Replacements in a minibinder for a Roseburia sporulation protein

The target was the stage 0 sporulation protein A homolog from Roseburia.

Target sequence: MIENRISDRAKILLIDEDTSISYLIRRAMEKENYKIYIAGSGKQGMEMSTGVCPDLILMDNKFSDMEGITLIQWFREWTDCPIIILSERSSYLDKVEALYAGADDYMVKPFHEKELAARIFSALRRRISAGAHTYYEAGNLKVDFTKRQVLLGGTEVHFSPVEYRIIESLALNSGTVVTYQMLLEKIWGPYAEQNSRILRVNMTNIRKKIESSPLEPEYITTIPRVGYRMLESQAEKGGMQMLENQTGRNMKVMEGQNIRNGIRMMA

Starting binder: DEEILRALEEAFEKFRASDGSKEAAAQFREEMVKAFFSKGGDVNSEVFLAQLRMMREARELYEARQRARQ

The predicted pose of the binder on its target:
Amino acid sequence: MIENRISDRAKILLIDEDTSISYLIRRAMEKENYKIYIAGSGKQGMEMSTGVCPDLILMDNKFSDMEGITLIQWFREWTDCPIIILSERSSYLDKVEALYAGADDYMVKPFHEKELAARIFSALRRRISAGAHTYYEAGNLKVDFTKRQVLLGGTEVHFSPVEYRIIESLALNSGTVVTYQMLLEKIWGPYAEQNSRILRVNMTNIRKKIESSPLEPEYITTIPRVGYRMLESQAEKGGMQMLENQTGRNMKVMEGQNIRNGIRMMA
Amino acid sequence: DEEILRALEEAFEKFRASDGSKEAAAQFREEMVKAFFSKGGDVNSEVFLAQLRMMREARELYEARQRARQ
């Protein structure tokens, strides 16, 4: 199963010898409620990765103790987690070489913190989407995760950025209770306790936009003192659960039919 | 280099003899990295290429065992 549920902070391993960049990135990632681990060399990156099992790797493409290509190749022998290169080198050839070695993205230093955050989110979302539908759908409500768009009865409904992050988090976890604390931390990071009123206001606004009656909600149920639960998605899953075993599936009616159920684990 | 290779092979055989769990695979990876660097391994050496091959082979073995459990 994918580890990016709101209650499980995504673990990011940063491998970079520049301590000033490392401090900058740590602050940026903690604002986004990620758990960050920092290695100052390629060797340390290898050592830390085996214990941390990161959800995403940020790394330079050059270290004093090894080439970045070597490290990418080493990771790809045992993990398929997203790798984003952060490098001072901007040449087309450097980008192509890293991507062919197995990196998923390449950013050039200096970078903007919001751009880095967006690329990390996108990479983590693509990993989730490979195991799930690209949209949520229930009743007349559809949330398109790729376009970041909410439709009610086929008509687009405008959501502010915060409103969208809230509904996206609930929709990605549909059918499961998402606690107030998990939402607060996901949306506003670890210093979020003062935003509980703001969460409530945003939820009221969301409900005004998608529910026929706020007193009898169809899509988003409040679980008193605990959190919220979004109505379970009716979208068909394309092999989520996925690919824990597929052609040999199983079953009676679907026996022999359809479904790849094996999720790749680590090797 | 011979000493490093022996240590890598020991870690791999320990994993092969294990229950094939996720925890055993993680321990294998830790032992491989430790064995390589604690003895001064050079990532530009033939021994590092052997490590890469063992990591790939262990991953394939792990995946095969997971399929068999299903």
């Amino acid at each position: 199963m994918i580890e990016n549920r709101i209650s499980d902070r995504a673990k990011i391993l940063l491998i970079d010898e520049d301590t000033s960049i490392s401090y900058l990135i740590r602050r940026a990632m903690e604002k986004e409620n990620y758990k960050i681990y920092i290695a100052g060399s390629g060797k340390q990156g290898m050592e830390m990765s085996t214990g941390v099992c990161p959800d995403l790797i940020l790394m330079d493409n050059k270290f004093s103790d090894m080439e970045g290509i070597t490290l990418i190749q080493w990771f790809r022998e045992w993990t398929d987690c997203p790798i984003i290169i952060l490098s001072e080198r901007s040449s087309y050839l450097d980008k192509v070489e890293a991507l062919y070695a197995g990196a998923d993205d390449y950013m050039v230093k200096p970078f903007h913190e919001k751009e880095l955050a967006a690329r990390i989110f996108s990479a983590l979302r693509r990993r989730i989407s490979a195991g799930a539908h690209t949209y949520y759908e229930a009743g007349n409500l559809k949330v398109d995760f790729t376009k970041r768009q909410v439709l009610l009865g086929g008509t687009e409904v405008h959501f502010s950025p915060v409103e969208y992050r809230i509904i996206e988090s609930l929709a990605l976890n549909s059918g499961t209770v998402v606690t107030y604390q998990m939402l607060l931390e996901k949306i506003w990071g670890p210093y979020a306790e003062q935003n509980s009123r703001i969460l409530r206001v945003n939820m009221t606004n969301i409900r005004k936009k998608i529910e026929s009656s706020p007193l009898e909600p169809e899509y988003i149920t409040t679980i008193p003192r605990v959190g919220y639960r979004m109505l379970e998605s009716q979208a068909e899953k394309g092999g989520m659960q996925m690919l824990e075993n597929q052609t040999g599936r199983n079953m009676k009616v679907m026996e022999g039919q359809n479904i790849r159920n094996g999720i790749r684990m680590m090797a | 280099d011979e000493e490093i290779l022996r240590a890598l092979e020991e870690a791999f055989e320990k994993f092969r003899a294990s229950d094939g769990s996720k925890e055993a695979a993680a321990q294998f990876r830790e032992e491989m990295v430790k064995a390589f660097f604690s003895k001064g391994g050079d990532v530009n050496s033939e021994v590092f290429l052997a490590q890469l091959r063992m990591m790939r082979e262990a991953r394939e073995l792990y995946e095969a065992r997971q399929r068999a459990r299903q």

Every structure and binding outcome described here came from computation, not from experiment.

1. The replacements R29Q and L52K together ranked far lower than the starting design. Binder Arg29, in helix 2, had rested against target Thr50 and Trp78, and binder Leu52, in helix 3, against target Trp74 and Glu77. The variant could not be placed reliably on the target, so its contacts were unknown and neither replacement could be singled out.

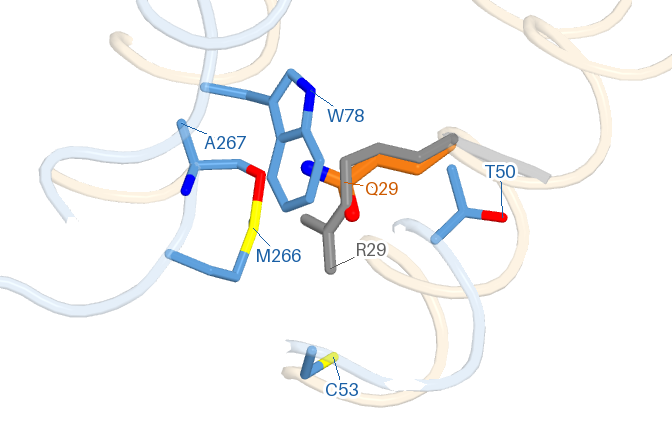
R29Q overlaid on the earlier pose near target Thr50, Cys53 and Trp78, with the old side chain gray, the new one orange and target residues blue. Only one of the repeated predictions is pictured each time, with dashes for its possible hydrogen bonds; the text counts only contacts that most of the models share.

2. Pairing R29Y with Y62H was predicted to be severely damaging relative to the start. Binder Tyr62, in helix 3, had no stable contact, whereas Arg29 lay in the interface. A rigid ring may have fitted poorly against target Thr50 and Trp78, but no dependable complex emerged to test that idea.

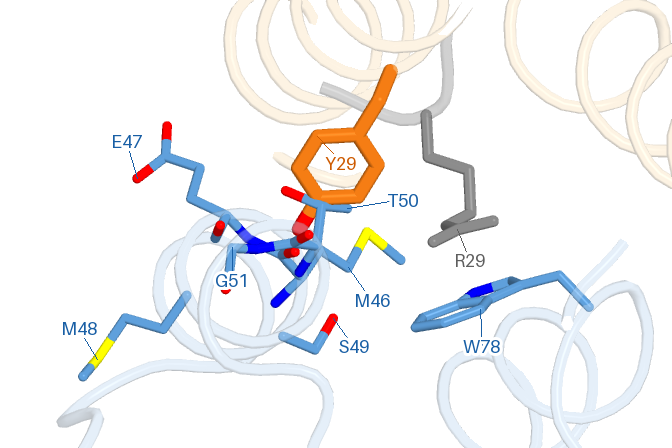
R29Y overlaid on the earlier pose, with target Met46, Glu47, Thr50 and Trp78.

3. A64R ranked lower than the start, which remained the current lead. Binder Ala64, in helix 3, had made no lasting contact with the target, and the variant's placement was uncertain. The contacts did not explain the loss.

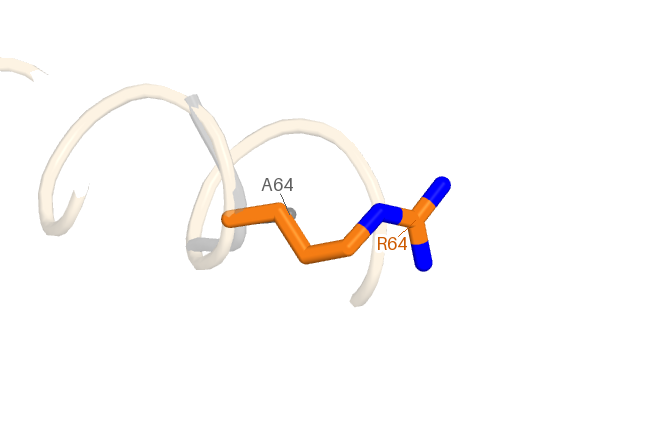
A64R overlaid on the earlier pose, with no target residue near enough to draw.

4. With A26R, the binder was predicted to bind more tightly, and this design became the current lead. Binder Ala26, in helix 2, had only grazed target Thr50, while arginine lay against Cys53 in a target loop. The longer side chain probably helped by reaching surface that a methyl group could not.

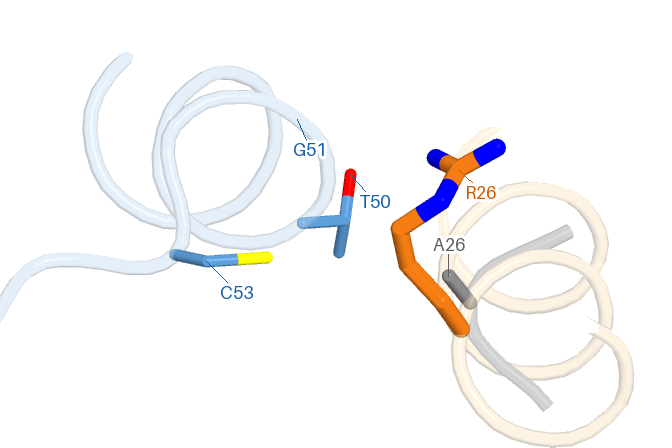
A26R with target Thr50, Gly51 and Cys53.

5. F37W was predicted to be highly advantageous and was carried forward. Binder Phe37, in helix 2, had leaned on target Lys43 and Met46. Tryptophan kept both partners and added target Met66. Flexible methionine side chains mould well to aromatic faces, so the larger indole probably covered this patch more fully.

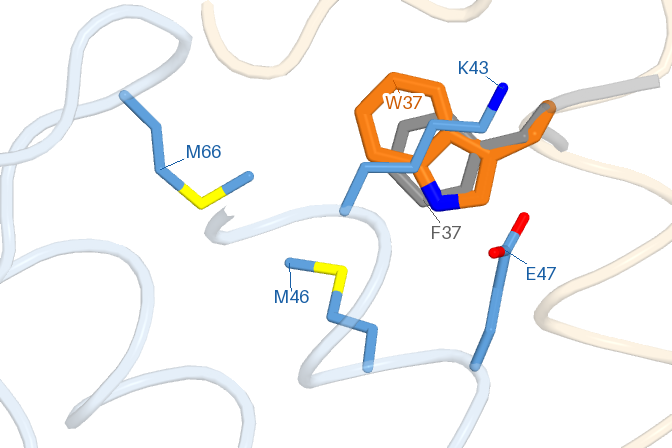
F37W with target Lys43, Met46, Glu47 and Met66.

6. The F28I variant was predicted to bind more weakly than the current lead. Binder Phe28, in helix 2, had touched target Trp78, but isoleucine found no steady partner. The binder shifted, bringing its Tyr62 against target Ile263. That gain apparently did not make up for losing the contact between aromatic rings.

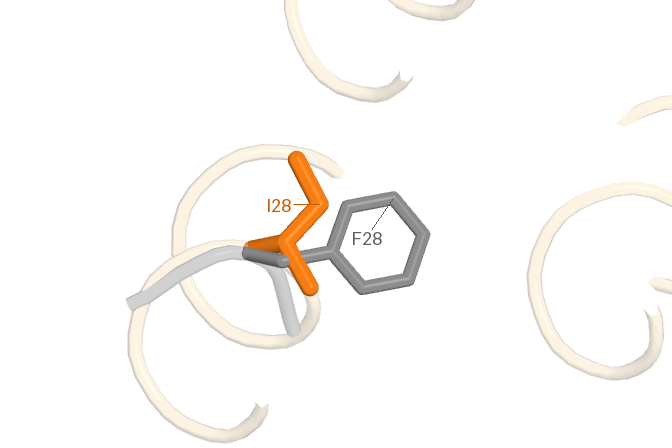
F28I with the old binder overlaid on the new pose and no target residue near enough to draw.

7. A58Y ranked far below the current lead. Binder Ala58, in helix 3, had just brushed target Trp78, and the tyrosine variant had no trustworthy placement. There may have been too little room for a large ring beside that tryptophan.

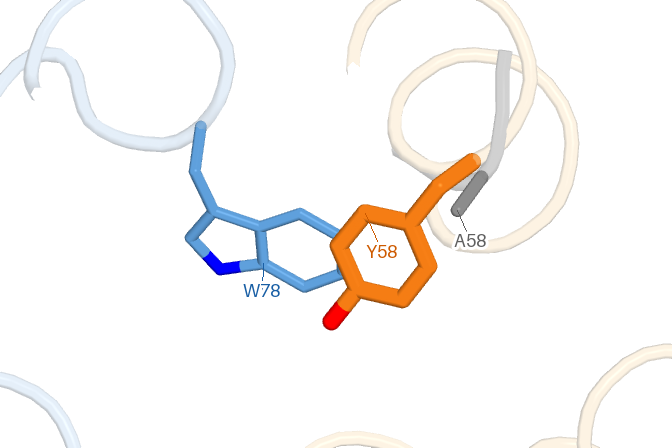
A58Y overlaid on the earlier pose, with target Trp78.

8. The combination of L52R and A58W was predicted to be strongly damaging. It exchanged the binder leucine lying on target Trp74 and Glu77 for a charged residue and again put a ring at position 58. No reliable complex was obtained. Crowding near target Trp78 would agree with step 7, although the arginine might also have contributed.

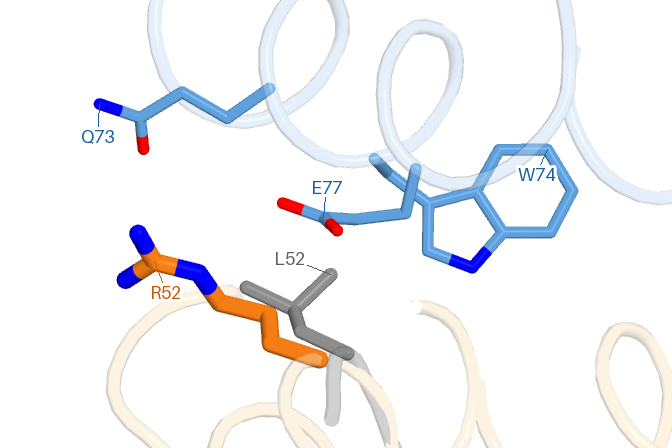
L52R overlaid on the earlier pose, with target Gln73, Trp74 and Glu77.

9. A variant carrying R29M and R56Y was predicted to bind far more weakly. Binder Met29 kept the arginine's partners, target Thr50 and Trp78, and added Glu47 and Trp74. In helix 3, binder Arg56 had formed a salt bridge with target Glu77, whereas tyrosine lay against target Trp78, Thr146 and Arg148. The binder moved, and its Phe36 met target Met46 and Trp74, while its Val43, Phe48 and Leu52 parted from target Met66, Thr70 and Trp74, respectively. Losing the salt bridge may have let the interface slip, though this step did not separate the two replacements.

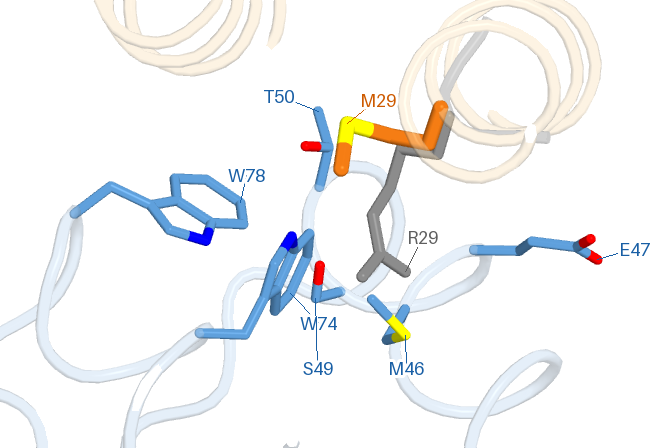
R29M with the old binder overlaid on the new pose, near target Glu47, Thr50, Trp74 and Trp78.

10. E30Q and L52K together ranked higher, and both joined A26R and F37W in the current lead. Binder Glu30, in helix 2, had scarcely reached target Thr50, while glutamine settled against Thr50 and Gly51. Binder Lys52 retained the leucine's contacts with target Trp74 and Glu77. The pose shifted, and binder Arg26 gained a hydrogen bond to the backbone of target Gly51. Both replacements made the binder more positive, which may have suited a site bearing Glu47 and Glu77, but neither could be credited alone. The result also cast suspicion on R29Q in step 1, albeit in a different background.

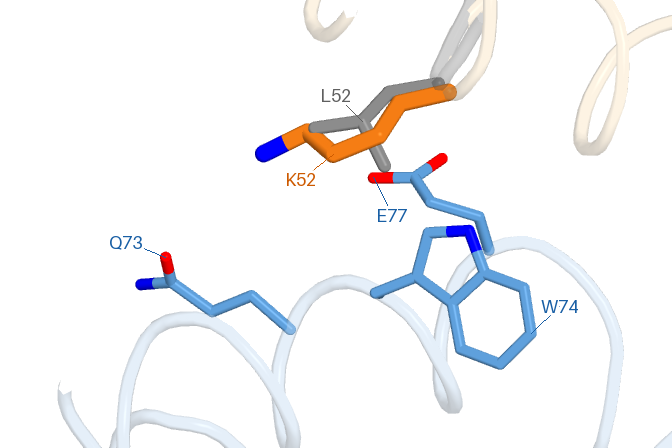
L52K with the old binder overlaid on the new pose, near target Gln73, Trp74 and Glu77.

11. Against the new lead, R29N with R59Y was predicted to be very damaging. Binder Arg29 had contacted target Thr50 and Trp78, and binder Arg59, in helix 3, had contacted target Trp78 and Thr79. Arginine often lies favourably along an indole ring, so removing both may have stripped support from Trp78. The variant's position was too uncertain to confirm this.

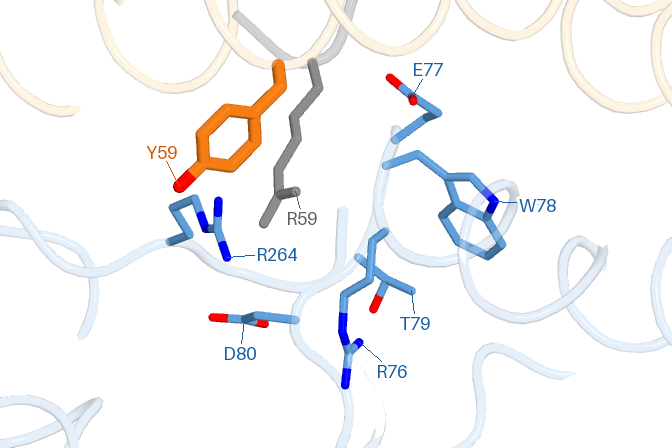
R59Y overlaid on the earlier pose, with target Glu77, Trp78, Thr79 and Asp80.

12. R56E alone ranked far lower than the current lead. It reversed the charge of the binder residue that had formed the salt bridge with target Glu77, and no credible binding arrangement was found. Repulsion between carboxylates had probably taken the place of an attraction.

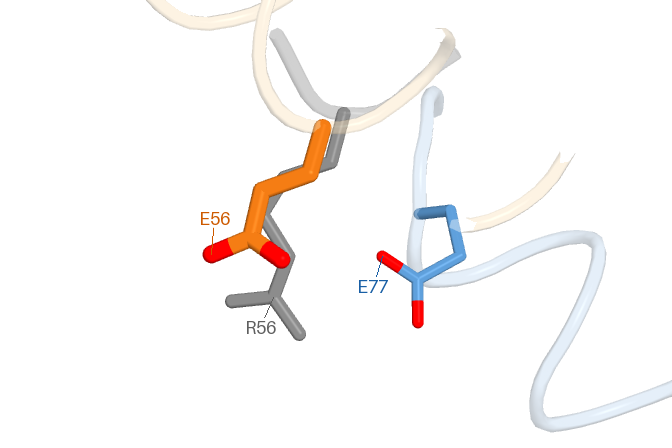
R56E overlaid on the earlier pose, with target Glu77.

13. R29N combined with Q51H was predicted to be tolerated, ranking about level with the current lead, and was not adopted. Binder Asn29 still touched target Thr50 and Trp78. In helix 3, binder His51 preserved the hydrogen bond that glutamine had made to target Trp74. Arginine therefore seemed dispensable at position 29 in this background, which made R59Y the likelier cause of the loss in step 11.

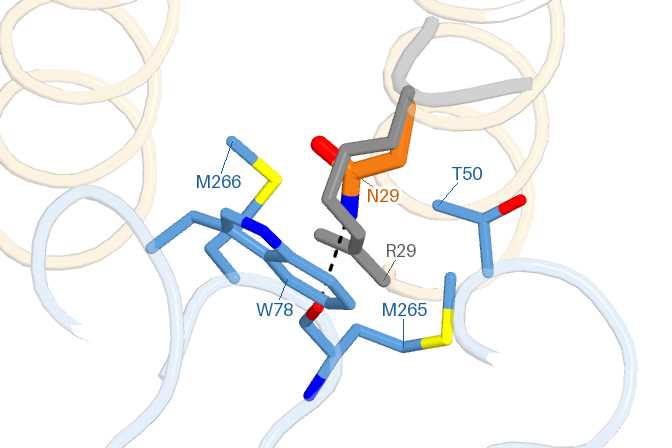
R29N with the old binder overlaid on the new pose, near target Thr50 and Trp78.

14. With K39L and R59Y, the binder was predicted to bind much more weakly. Binder Lys39, in a loop, had no persistent target contact, unlike Arg59 beside target Trp78 and Thr79. The variant could not be positioned with confidence. Tyrosine at position 59 had now appeared in two large losses and was the probable cause, although it was never tested alone.

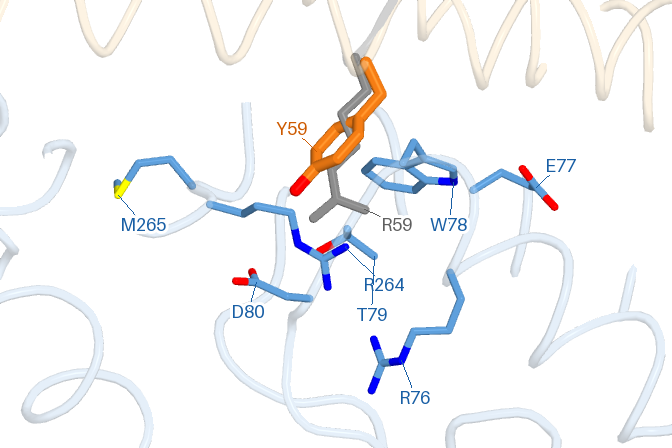
R59Y overlaid on the earlier pose, with target Arg76, Trp78, Thr79 and Asp80.

15. R56K ranked lower than the current lead and was not kept. Binder Arg56 had lain against target Glu77 and paired with its charge, whereas lysine only skimmed that residue and the binder shifted. Positive charge alone was evidently insufficient. The salt bridge probably depended on arginine's reach and its broad guanidinium group.

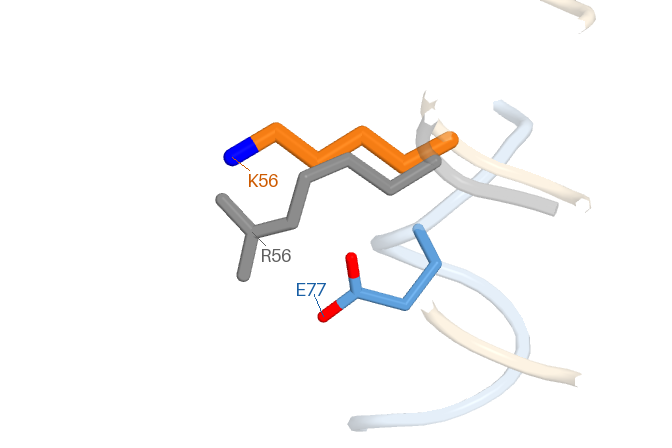
R56K with target Glu77.

The best design was the one from step 10, carrying A26R, E30Q, F37W and L52K. It ranked far higher than the start, and its interface was modelled with confidence.

Final binder: DEEILRALEEAFEKFRASDGSKEAARQFRQEMVKAFWSKGGDVNSEVFLAQKRMMREARELYEARQRARQ

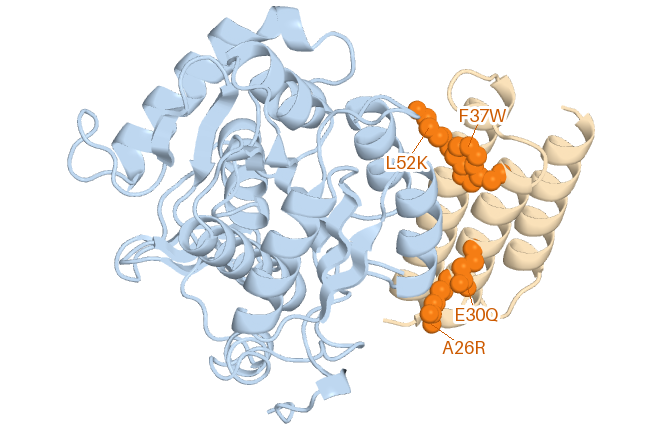
The final complex, with the target pale blue, the binder pale orange and the side chains that differ from the start shown as orange spheres.

The predictions favoured a binder whose helices 2 and 3 covered the target's Met46, Met66, Trp74 and Trp78 and also engaged its Glu77. The clearest preferences were for a broad tryptophan at binder position 37, against the methionines, and for arginine at 56, in a salt bridge with Glu77. A long arginine at 26 reached target Gly51 and Cys53, and neutral Gln30 and positive Lys52 were favoured as a pair on the binder.

Binder Val33, Val43, Phe48 and Met55 supplied hydrophobic packing, although alternatives were never tried. Near target Trp78, the predictions supported keeping binder Phe28, a small residue at 58 and probably Arg59. Binder position 51 could hydrogen-bond to target Trp74 as either glutamine or histidine, and position 29 accepted asparagine alongside that histidine.

The predictions argued against reversing the charge or shortening the side chain at binder position 56, placing bulky rings at 58, using isoleucine at 28 and, less certainly, using tyrosine at 59. Arginine at 64 was also disfavoured, for no evident reason. New contacts accompanied better rankings when they extended the existing interface, but not when established contacts were given up in exchange.